# Changing an antibody Fv against a YopX protein domain-containing protein

The target is a YopX protein domain-containing protein: MCQIGDIIVVYRYKDGNKTLPTHSFVVLDDNNGQIQGIDFDFVGLVMSSFKDEEQKKRKLSYPGNFPITPDDQEIYDGDNGESGYIKAEQFYYFNKEKIPYKVIGKLDVEIFNLLIDFIQKLVSDGVIFRQITENL

The starting Fv, numbered sequentially along each chain: VH: QVQLVQSGAEVKKPGASVKVSCKAFGYTFTKYYIHWVRQAPGQGLEWVGWISIKRDKTNYAQKFQGRVTMTRDTSISTAYMELSRLRSDDTAVYYCARTIRLMFPLDIWGQGTMVTVSS VL: DIQMTQSPSSVSASVGDRVTIACRASESVGYLLNWYQQRPGKAPQLLIYAASMLQSGVPSRFSGSGSGTDFTLTINSLQPEDFATYYCQQVISEPTTFGGGTKLEIK

The predicted pose of the binder on its target:
Amino acid sequence: MCQIGDIIVVYRYKDGNKTLPTHSFVVLDDNNGQIQGIDFDFVGLVMSSFKDEEQKKRKLSYPGNFPITPDDQEIYDGDNGESGYIKAEQFYYFNKEKIPYKVIGKLDVEIFNLLIDFIQKLVSDGVIFRQITENL
Amino acid sequence: QVQLVQSGAEVKKPGASVKVSCKAFGYTFTKYYIHWVRQAPGQGLEWVGWISIKRDKTNYAQKFQGRVTMTRDTSISTAYMELSRLRSDDTAVYYCARTIRLMFPLDIWGQGTMVTVSS
Amino acid sequence: DIQMTQSPSSVSASVGDRVTIACRASESVGYLLNWYQQRPGKAPQLLIYAASMLQSGVPSRFSGSGSGTDFTLTINSLQPEDFATYYCQQVISEPTTFGGGTKLEIK
Repeated sequence: MCQIGDIIVVYRYKDGNKTLPTHSFVVLDDNNGQIQGIDFDFVGLVMSSFKDEEQKKRKLSYPGNFPITPDDQEIYDGDNGESGYIKAEQFYYFNKEKIPYKVIGKLDVEIFNLLIDFIQKLVSDGVIFRQITENL
Repeated sequence: QVQLVQSGAEVKKPGASVKVSCKAFGYTFTKYYIHWVRQAPGQGLEWVGWISIKRDKTNYAQKFQGRVTMTRDTSISTAYMELSRLRSDDTAVYYCARTIRLMFPLDIWGQGTMVTVSS
Repeated sequence: DIQMTQSPSSVSASVGDRVTIACRASESVGYLLNWYQQRPGKAPQLLIYAASMLQSGVPSRFSGSGSGTDFTLTINSLQPEDFATYYCQQVISEPTTFGGGTKLEIK
């Protein structure tokens, strides 16, 4: 069972009409709920690594991309990976019975709190969030 | 109360060394980086370097490489910056400041330590 | 290294005025730009981070905007305590670099 702040690997997931390969997610909300009348178990934000310095500068010009570093997380069975970002404006709704995932680590609690503050600012600024429900 | 409290003003001769302390209060010292930033009289802000308190890892501006050493003592929540082979153009106020992570802001600053280097 | 250029270098204004301060980067810094206020004889204080995020405890008359290379700090309805020097800082690349400062003086 995943918890708020967990880093999980989702092995195959949908976004629109695409099926995407393995990615890491941070668990934003682990309370069950409903979206558009459909039950969900938890909400995740997808994580990506920076390919190079040029991509880093481009990706961090998007207002919804929250930077992370290897020191911001603890990965239980490996190194903490590369610098990257969280797509904080794209909420993936998951049903744990329908999606294969594995908890692999956790985000530092202080960094998670900064992520929450960042999301709240995006909301107050009127940023349009994507709600990805294709995995329910 | 979250704060950084620095050691007092120093007057030094050229060629000497100075060691400035920065004591942390009111937060978990080991979860933050400490940056050192200096300001010459009437001038802007110049980055000297940082120390990761958790990892005891440092990074120095090229200009200070070989002359600066940043250390910490986690038992007393104190960071240090030592600058050797002082010159008159090292005269500045030296600030310590914390950040939770690189690419994040310096959210708390020490009061500054004036270092005067004069013949 | 990324150079940060602030303009104007100084500005005179009256209490109640609206002031805009610019910061330009020599190459893209994304949104990873911070603003600091430094009152005479005091340490800098964080005002705004990530271009537009207001630090806790900072009055809402301060606001920031921009992305890439061009950034703006706006102070609405100046107060006596706002007369200070303002610095921008990029944090996307090491070494982190500061702008030269903009001194805001009472007129």

All structures and binding effects described here are predicted by computation, not measured in a laboratory.

## Step 1

Heavy-chain Y32K+L102Y is predicted to bind more tightly than the start and becomes the incumbent. Y32 has no steady partner, whereas K32 forms a salt bridge with target E110, and heavy-chain K31 switches from E110 to target D108. Where L102 only grazes target T69, Y102 rests against it and hydrogen-bonds to target S83. Either change could account for the gain.

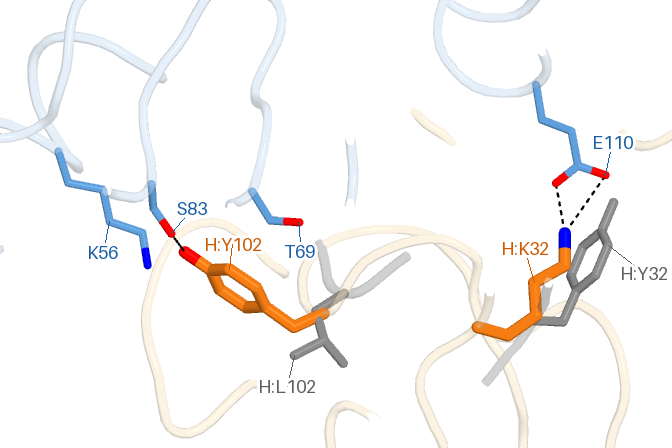
Heavy-chain Y32K+L102Y, old side chains gray and new ones orange, with target T69, S83 and E110 in blue. The close-ups each come from a single predicted structure, whose polar contacts are dashed; the text goes by what most predictions agree on, which may be fewer bonds.

## Step 2

Heavy-chain Y33R+R55K+R101N+F104I is expected to be a much stronger binder and is carried forward. R33 takes over the salt bridge to target D71 from position 55, where lysine now lies against target N80. N101 keeps the hydrogen bond to the target's P67 backbone, trades the D72 salt bridge for a hydrogen bond, and adds packing on L114. I104 meets L114 as the phenylalanine does. A compact polar residue may suit position 101, between acidic and hydrophobic surfaces, but its share is not isolated.

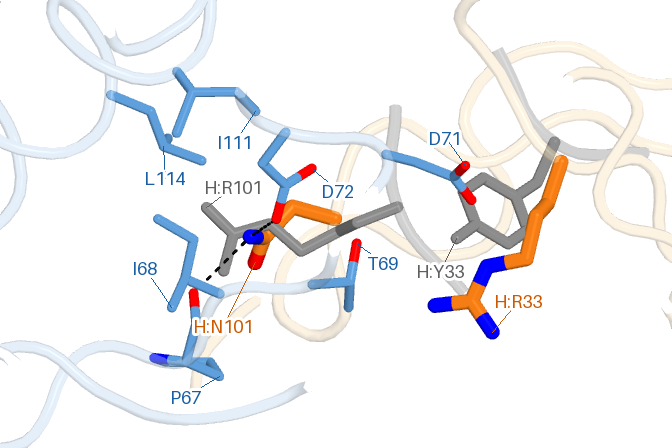
Heavy-chain Y33R+R101N with target P67, D71, D72 and L114.

## Step 3

Heavy-chain K32Y+N101R is far less likely to bind, by the model, and is dropped. It removes the lysine paired with target E110 and the asparagine touching target P67, D72 and L114. The variant cannot be placed reliably on the target, so its new contacts are unknown.

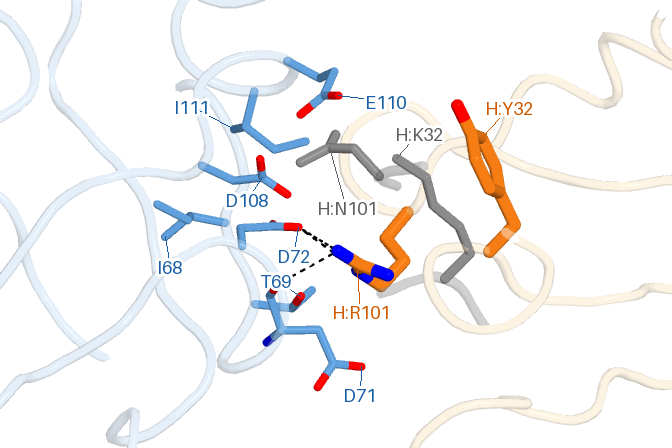
Heavy-chain K32Y+N101R with target D71, D72 and E110.

## Step 4

Light-chain G30F+I92L is predicted to bind much more weakly, so the incumbent stays. G30 only skims target S61, while F30 covers K57, L60 and S61. L92 retains target K57 and gains a backbone hydrogen bond to K56, but loses isoleucine's packing on L60. These contacts do not explain so large a loss; perhaps the loop needs glycine's flexibility.

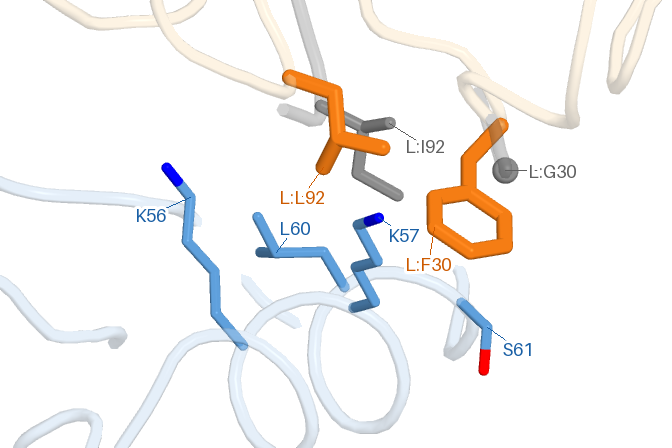
Light-chain G30F+I92L beside target K56, K57, L60 and S61.

## Step 5

Heavy-chain Y102A + light-chain L32M is predicted to be helpful and gives the new incumbent. Heavy-chain A102 keeps only target P67 from the tyrosine's spread across K56, L60, P67 and T69. Light-chain position 32 shifts from target L60 to P67, and heavy-chain R33 adds packing on target D71. The small alanine may leave room for the flexible methionine to settle against the proline ring.

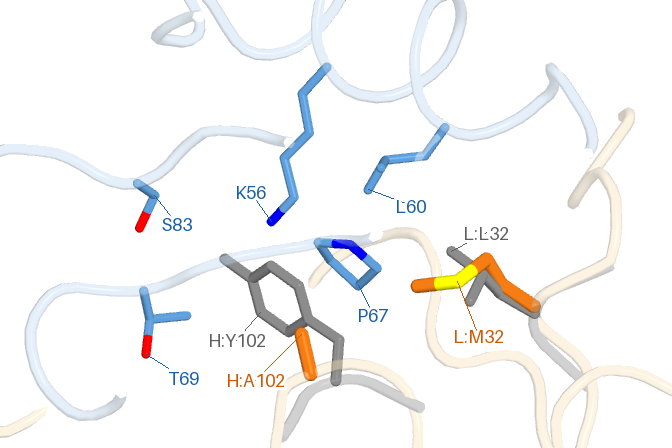
Heavy-chain Y102A + light-chain L32M around target L60, P67 and T69.

## Step 6

With heavy-chain K32Y+R33Y, the Fv is expected to be a far weaker binder, and neither change is kept. The salt bridge from position 32 to target E110 becomes a hydrogen bond, and Y33 hardly reaches target D71. Heavy-chain N101 and A102 also lose their hold on target P67. Neutral rings appear to be poor substitutes for positive charges facing this acidic surface.

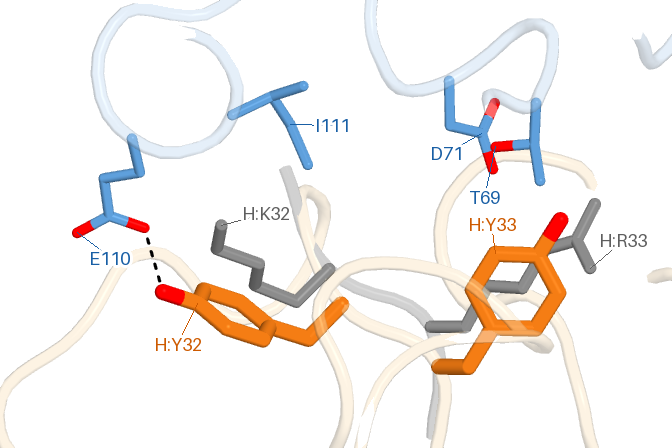
Heavy-chain K32Y+R33Y with target T69, D71 and E110.

## Step 7

Heavy-chain I100V + light-chain A51L is predicted to be harmless but no improvement, leaving the incumbent in place. Either side chain at heavy-chain 100 merely brushes the target around I111 and L114, and neither at light-chain 51 makes lasting contact. Their peripheral location probably explains the tolerance.

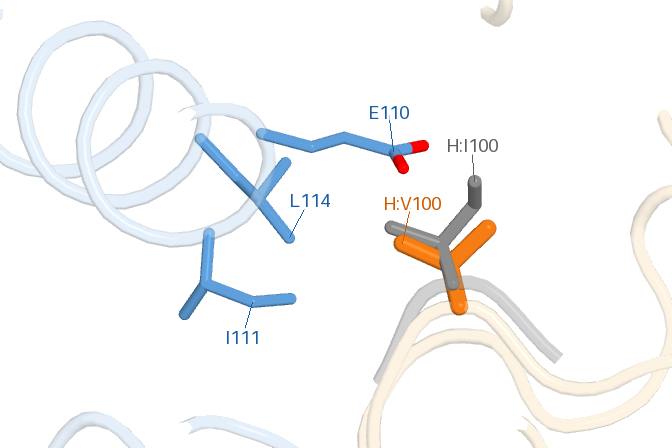
Heavy-chain I100V near target E110, I111 and L114.

## Step 8

Heavy-chain R33Y+K55R is predicted to bind more weakly and is set aside. The salt bridge to target D71 returns from position 33 to R55, while Y33 packs against and hydrogen-bonds to target T69 and D71. That exchange looks reasonable locally, but heavy-chain M103 and light-chain Y49 both lose target L114. Pairing with D71 from position 33 may seat the Fv better.

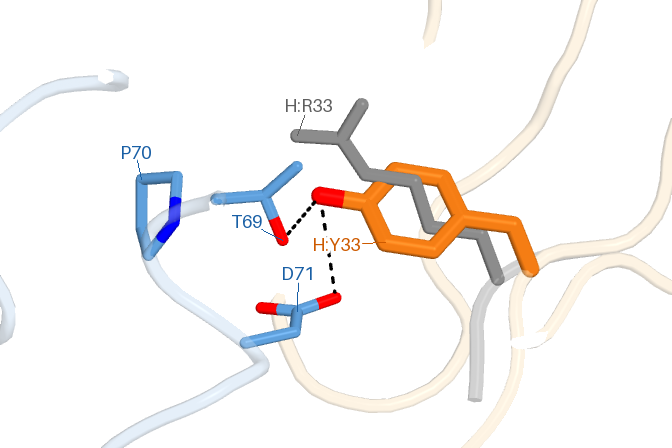
Heavy-chain R33Y beside target T69, P70 and D71.

## Step 9

Heavy-chain S52T+I104F with light-chain S28N+S93T is predicted to be harmful, so the incumbent stands. Heavy-chain T52 loses serine's hydrogen bond to target D71, and light-chain T93 draws back from target K57. Heavy-chain F104 adds target F66 to its L114 contact, while light-chain 28 stays marginal. Threonine's extra methyl may fit poorly at either site, though the effects cannot be separated.

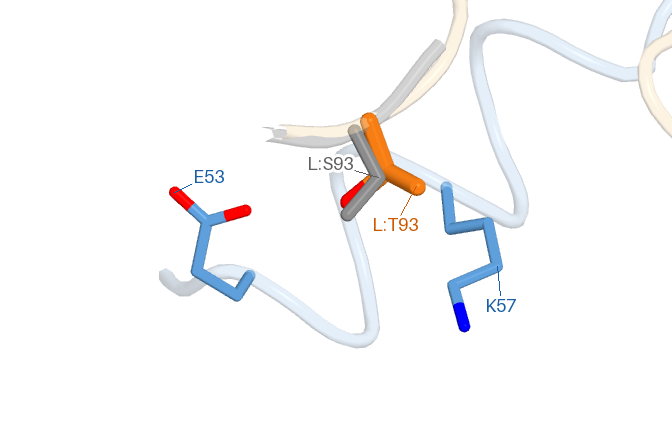
Light-chain S93T near target E53 and K57.

## Step 10

By the model, light-chain G30A+Y31L is much less likely to bind, and it is discarded. Y31 lays its ring against target P63 and F118 and hydrogen-bonds to the N65 backbone; leucine keeps only glancing contact with L60 and P63. A30 gains packing on target L60 and S61. Losing the tyrosine is a plausible cause, but losing the glycine may also matter.

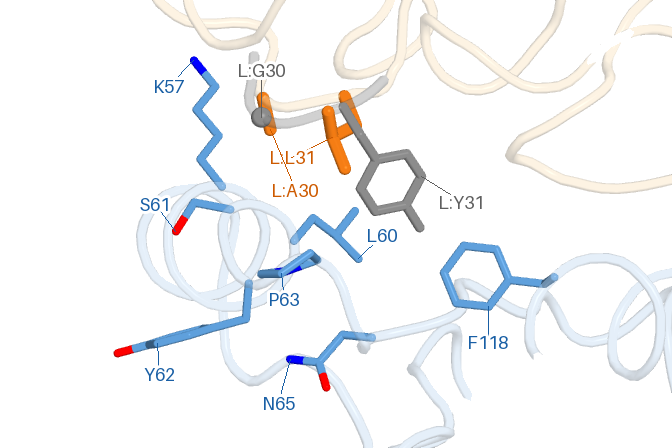
Light-chain G30A+Y31L with target L60, S61, P63, N65 and F118.

## Step 11

Heavy-chain K55T + light-chain I92Y is expected to be a weaker binder and is not retained. Heavy-chain 55 scarcely touches the target either way. Light-chain Y92 keeps target K57 and L60, adding S61 and a hydrogen bond to the K57 backbone. However, light-chain E27 loses its salt bridge to K57, suggesting that the larger ring disturbs that pairing.

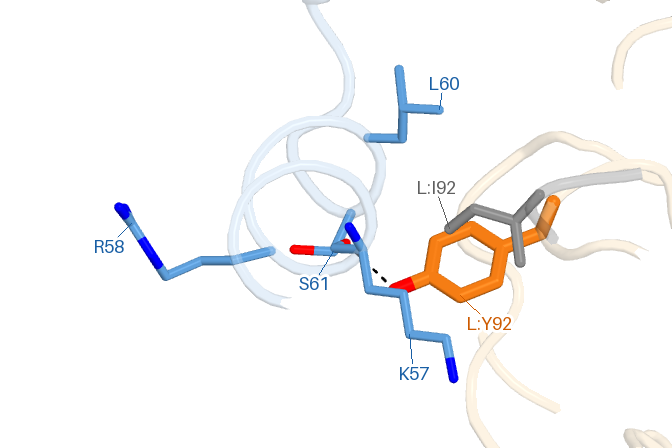
Light-chain I92Y beside target K57, L60 and S61.

## Step 12

Heavy-chain K32Y+K55R+A102P with light-chain E94L is predicted to bind far more weakly, and the incumbent remains. Among the heavy-chain changes, Y32 loses target E110, R55 gains a salt bridge to target D71, and P102 adds target T69 to P67. Light-chain 94 stays out of contact. Although heavy-chain K31 picks up E110, heavy-chain N101 and M103 and light-chain Y49 all leave target L114. The new charge pairs seemingly cannot offset these losses.

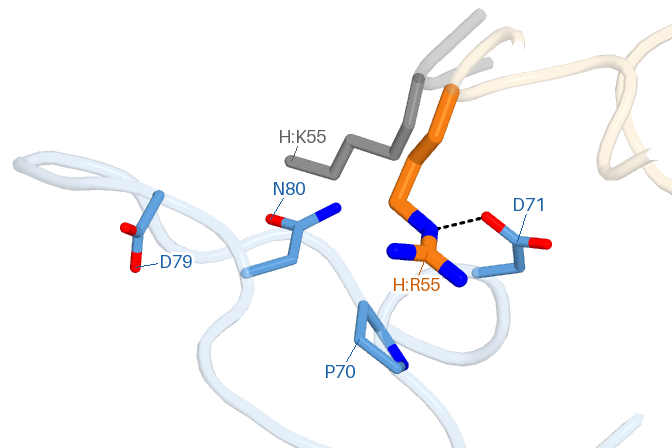
Heavy-chain K55R with target P70, D71, D79 and N80.

## Step 13

Heavy-chain I104L + light-chain M32A is predicted to be very harmful and is dropped. Leucine, branched differently from isoleucine, hardly meets target L114, and alanine falls short of target P67. Light-chain Y31 also slides from target N65 and F118 to S61 and Y62. Shape and reach both appear to matter on this hydrophobic surface.

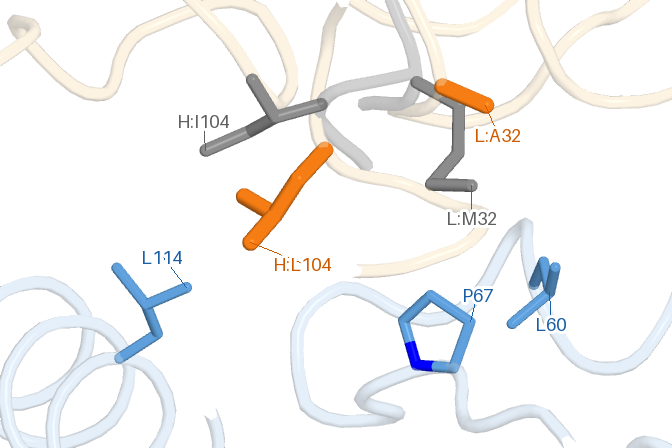
Heavy-chain I104L + light-chain M32A with target L60, P67 and L114.

## Step 14

Heavy-chain S52N+K55E+N101D with light-chain G30S is expected to be a much weaker binder and is not adopted. Heavy-chain N52 preserves the hydrogen bond to target D71, but E55 loses lysine's faint contacts and D101 gives up target P67 and L114. Light-chain S30 gains a hydrogen bond to the target's L60 backbone. Repulsion between the new carboxylates and target D71 and D72 is a likely contributor.

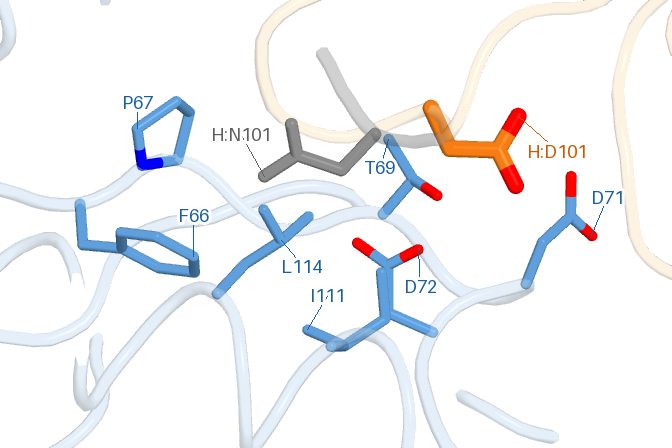
Heavy-chain N101D near target P67, D71, D72 and L114.

## Step 15

Light-chain Y31W+Y49F is less likely to bind, by the model, so both tyrosines stay. Framework residue 49 touches target L114 with or without its hydroxyl. W31 keeps target P63 and F118 and adds P67, but hydrogen-bonds to the backbone of L60 and Y62 instead of N65. Heavy-chain N101 loses L114, though the contacts offer no clear explanation overall.

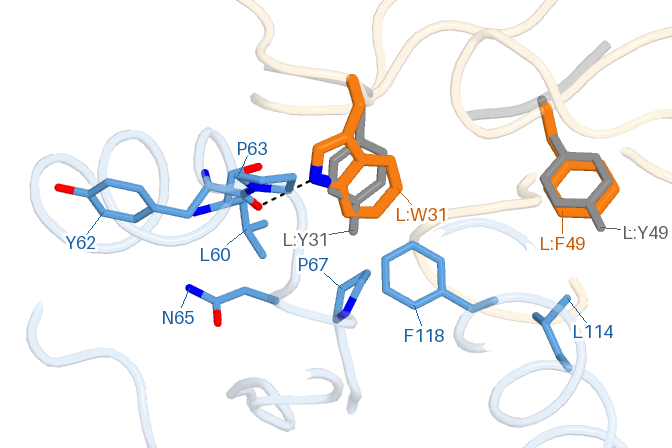
Light-chain Y31W+Y49F with target P63, N65, L114 and F118.

## Step 16

Heavy-chain K32N + light-chain Y31F is predicted to bind much more weakly and is rejected. Heavy-chain N32 loses the salt bridge to target E110. Light-chain F31 still lies against target P63 and F118 but, lacking the hydroxyl, makes no hydrogen bond to the N65 backbone. Either polar loss, or both, could be responsible.

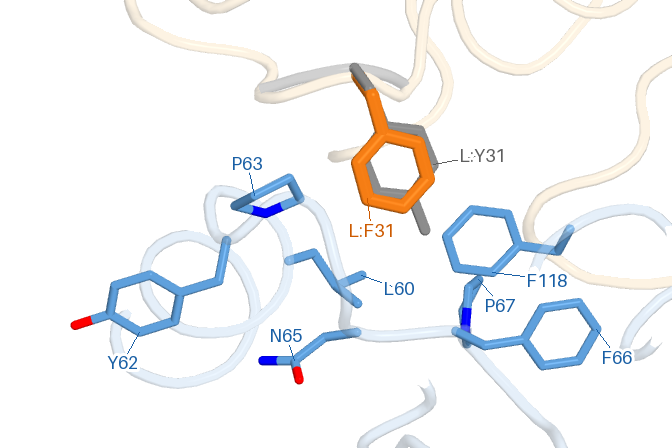
Light-chain Y31F beside target P63, N65 and F118.

## The final design

The best design is the incumbent from step 5, carrying heavy-chain Y32K+Y33R+R55K+R101N+L102A+F104I and light-chain L32M. It is predicted to bind far more tightly than the start, with a confidently modelled interface.

Its sequence: VH: QVQLVQSGAEVKKPGASVKVSCKAFGYTFTKKRIHWVRQAPGQGLEWVGWISIKKDKTNYAQKFQGRVTMTRDTSISTAYMELSRLRSDDTAVYYCARTINAMIPLDIWGQGTMVTVSS VL: DIQMTQSPSSVSASVGDRVTIACRASESVGYMLNWYQQRPGKAPQLLIYAASMLQSGVPSRFSGSGSGTDFTLTINSLQPEDFATYYCQQVISEPTTFGGGTKLEIK

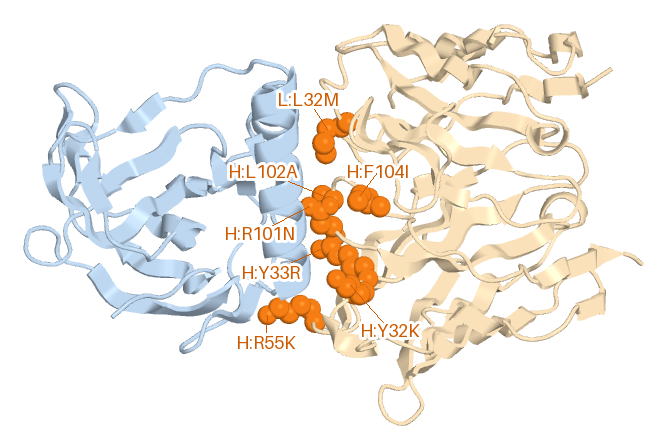
The final complex, target pale blue and binder pale orange, with side chains that differ from the start as orange spheres.

## What this target wants

The predictions favor the following pattern, inferred throughout from changes made in groups. The acidic surface calls for positive charge, with heavy-chain K32 facing target E110 and R33 facing target D71. Small neutral hydrogen-bonding residues support them: heavy-chain S52 at D71 and N101 at the target's P67 backbone.

The target's hydrophobic patch of F66, P67, L114 and F118 favors well-fitted nonpolar side chains, supplied by heavy-chain A102, M103 and I104 and light-chain M32, alongside the ring of light-chain Y49. Light-chain 31 does best as tyrosine, combining packing on target P63 and F118 with a hydrogen bond to the N65 backbone. Around target K57 and L60, the predictions favor keeping light-chain E27, G30, I92 and S93.

They argue against removing the positive charges at heavy-chain 32 and 33, placing acids near target D71 and D72, or adding bulk at light-chain 30 and 92. Extra contacts alone are a poor guide, especially when they come at the expense of packing around target L114.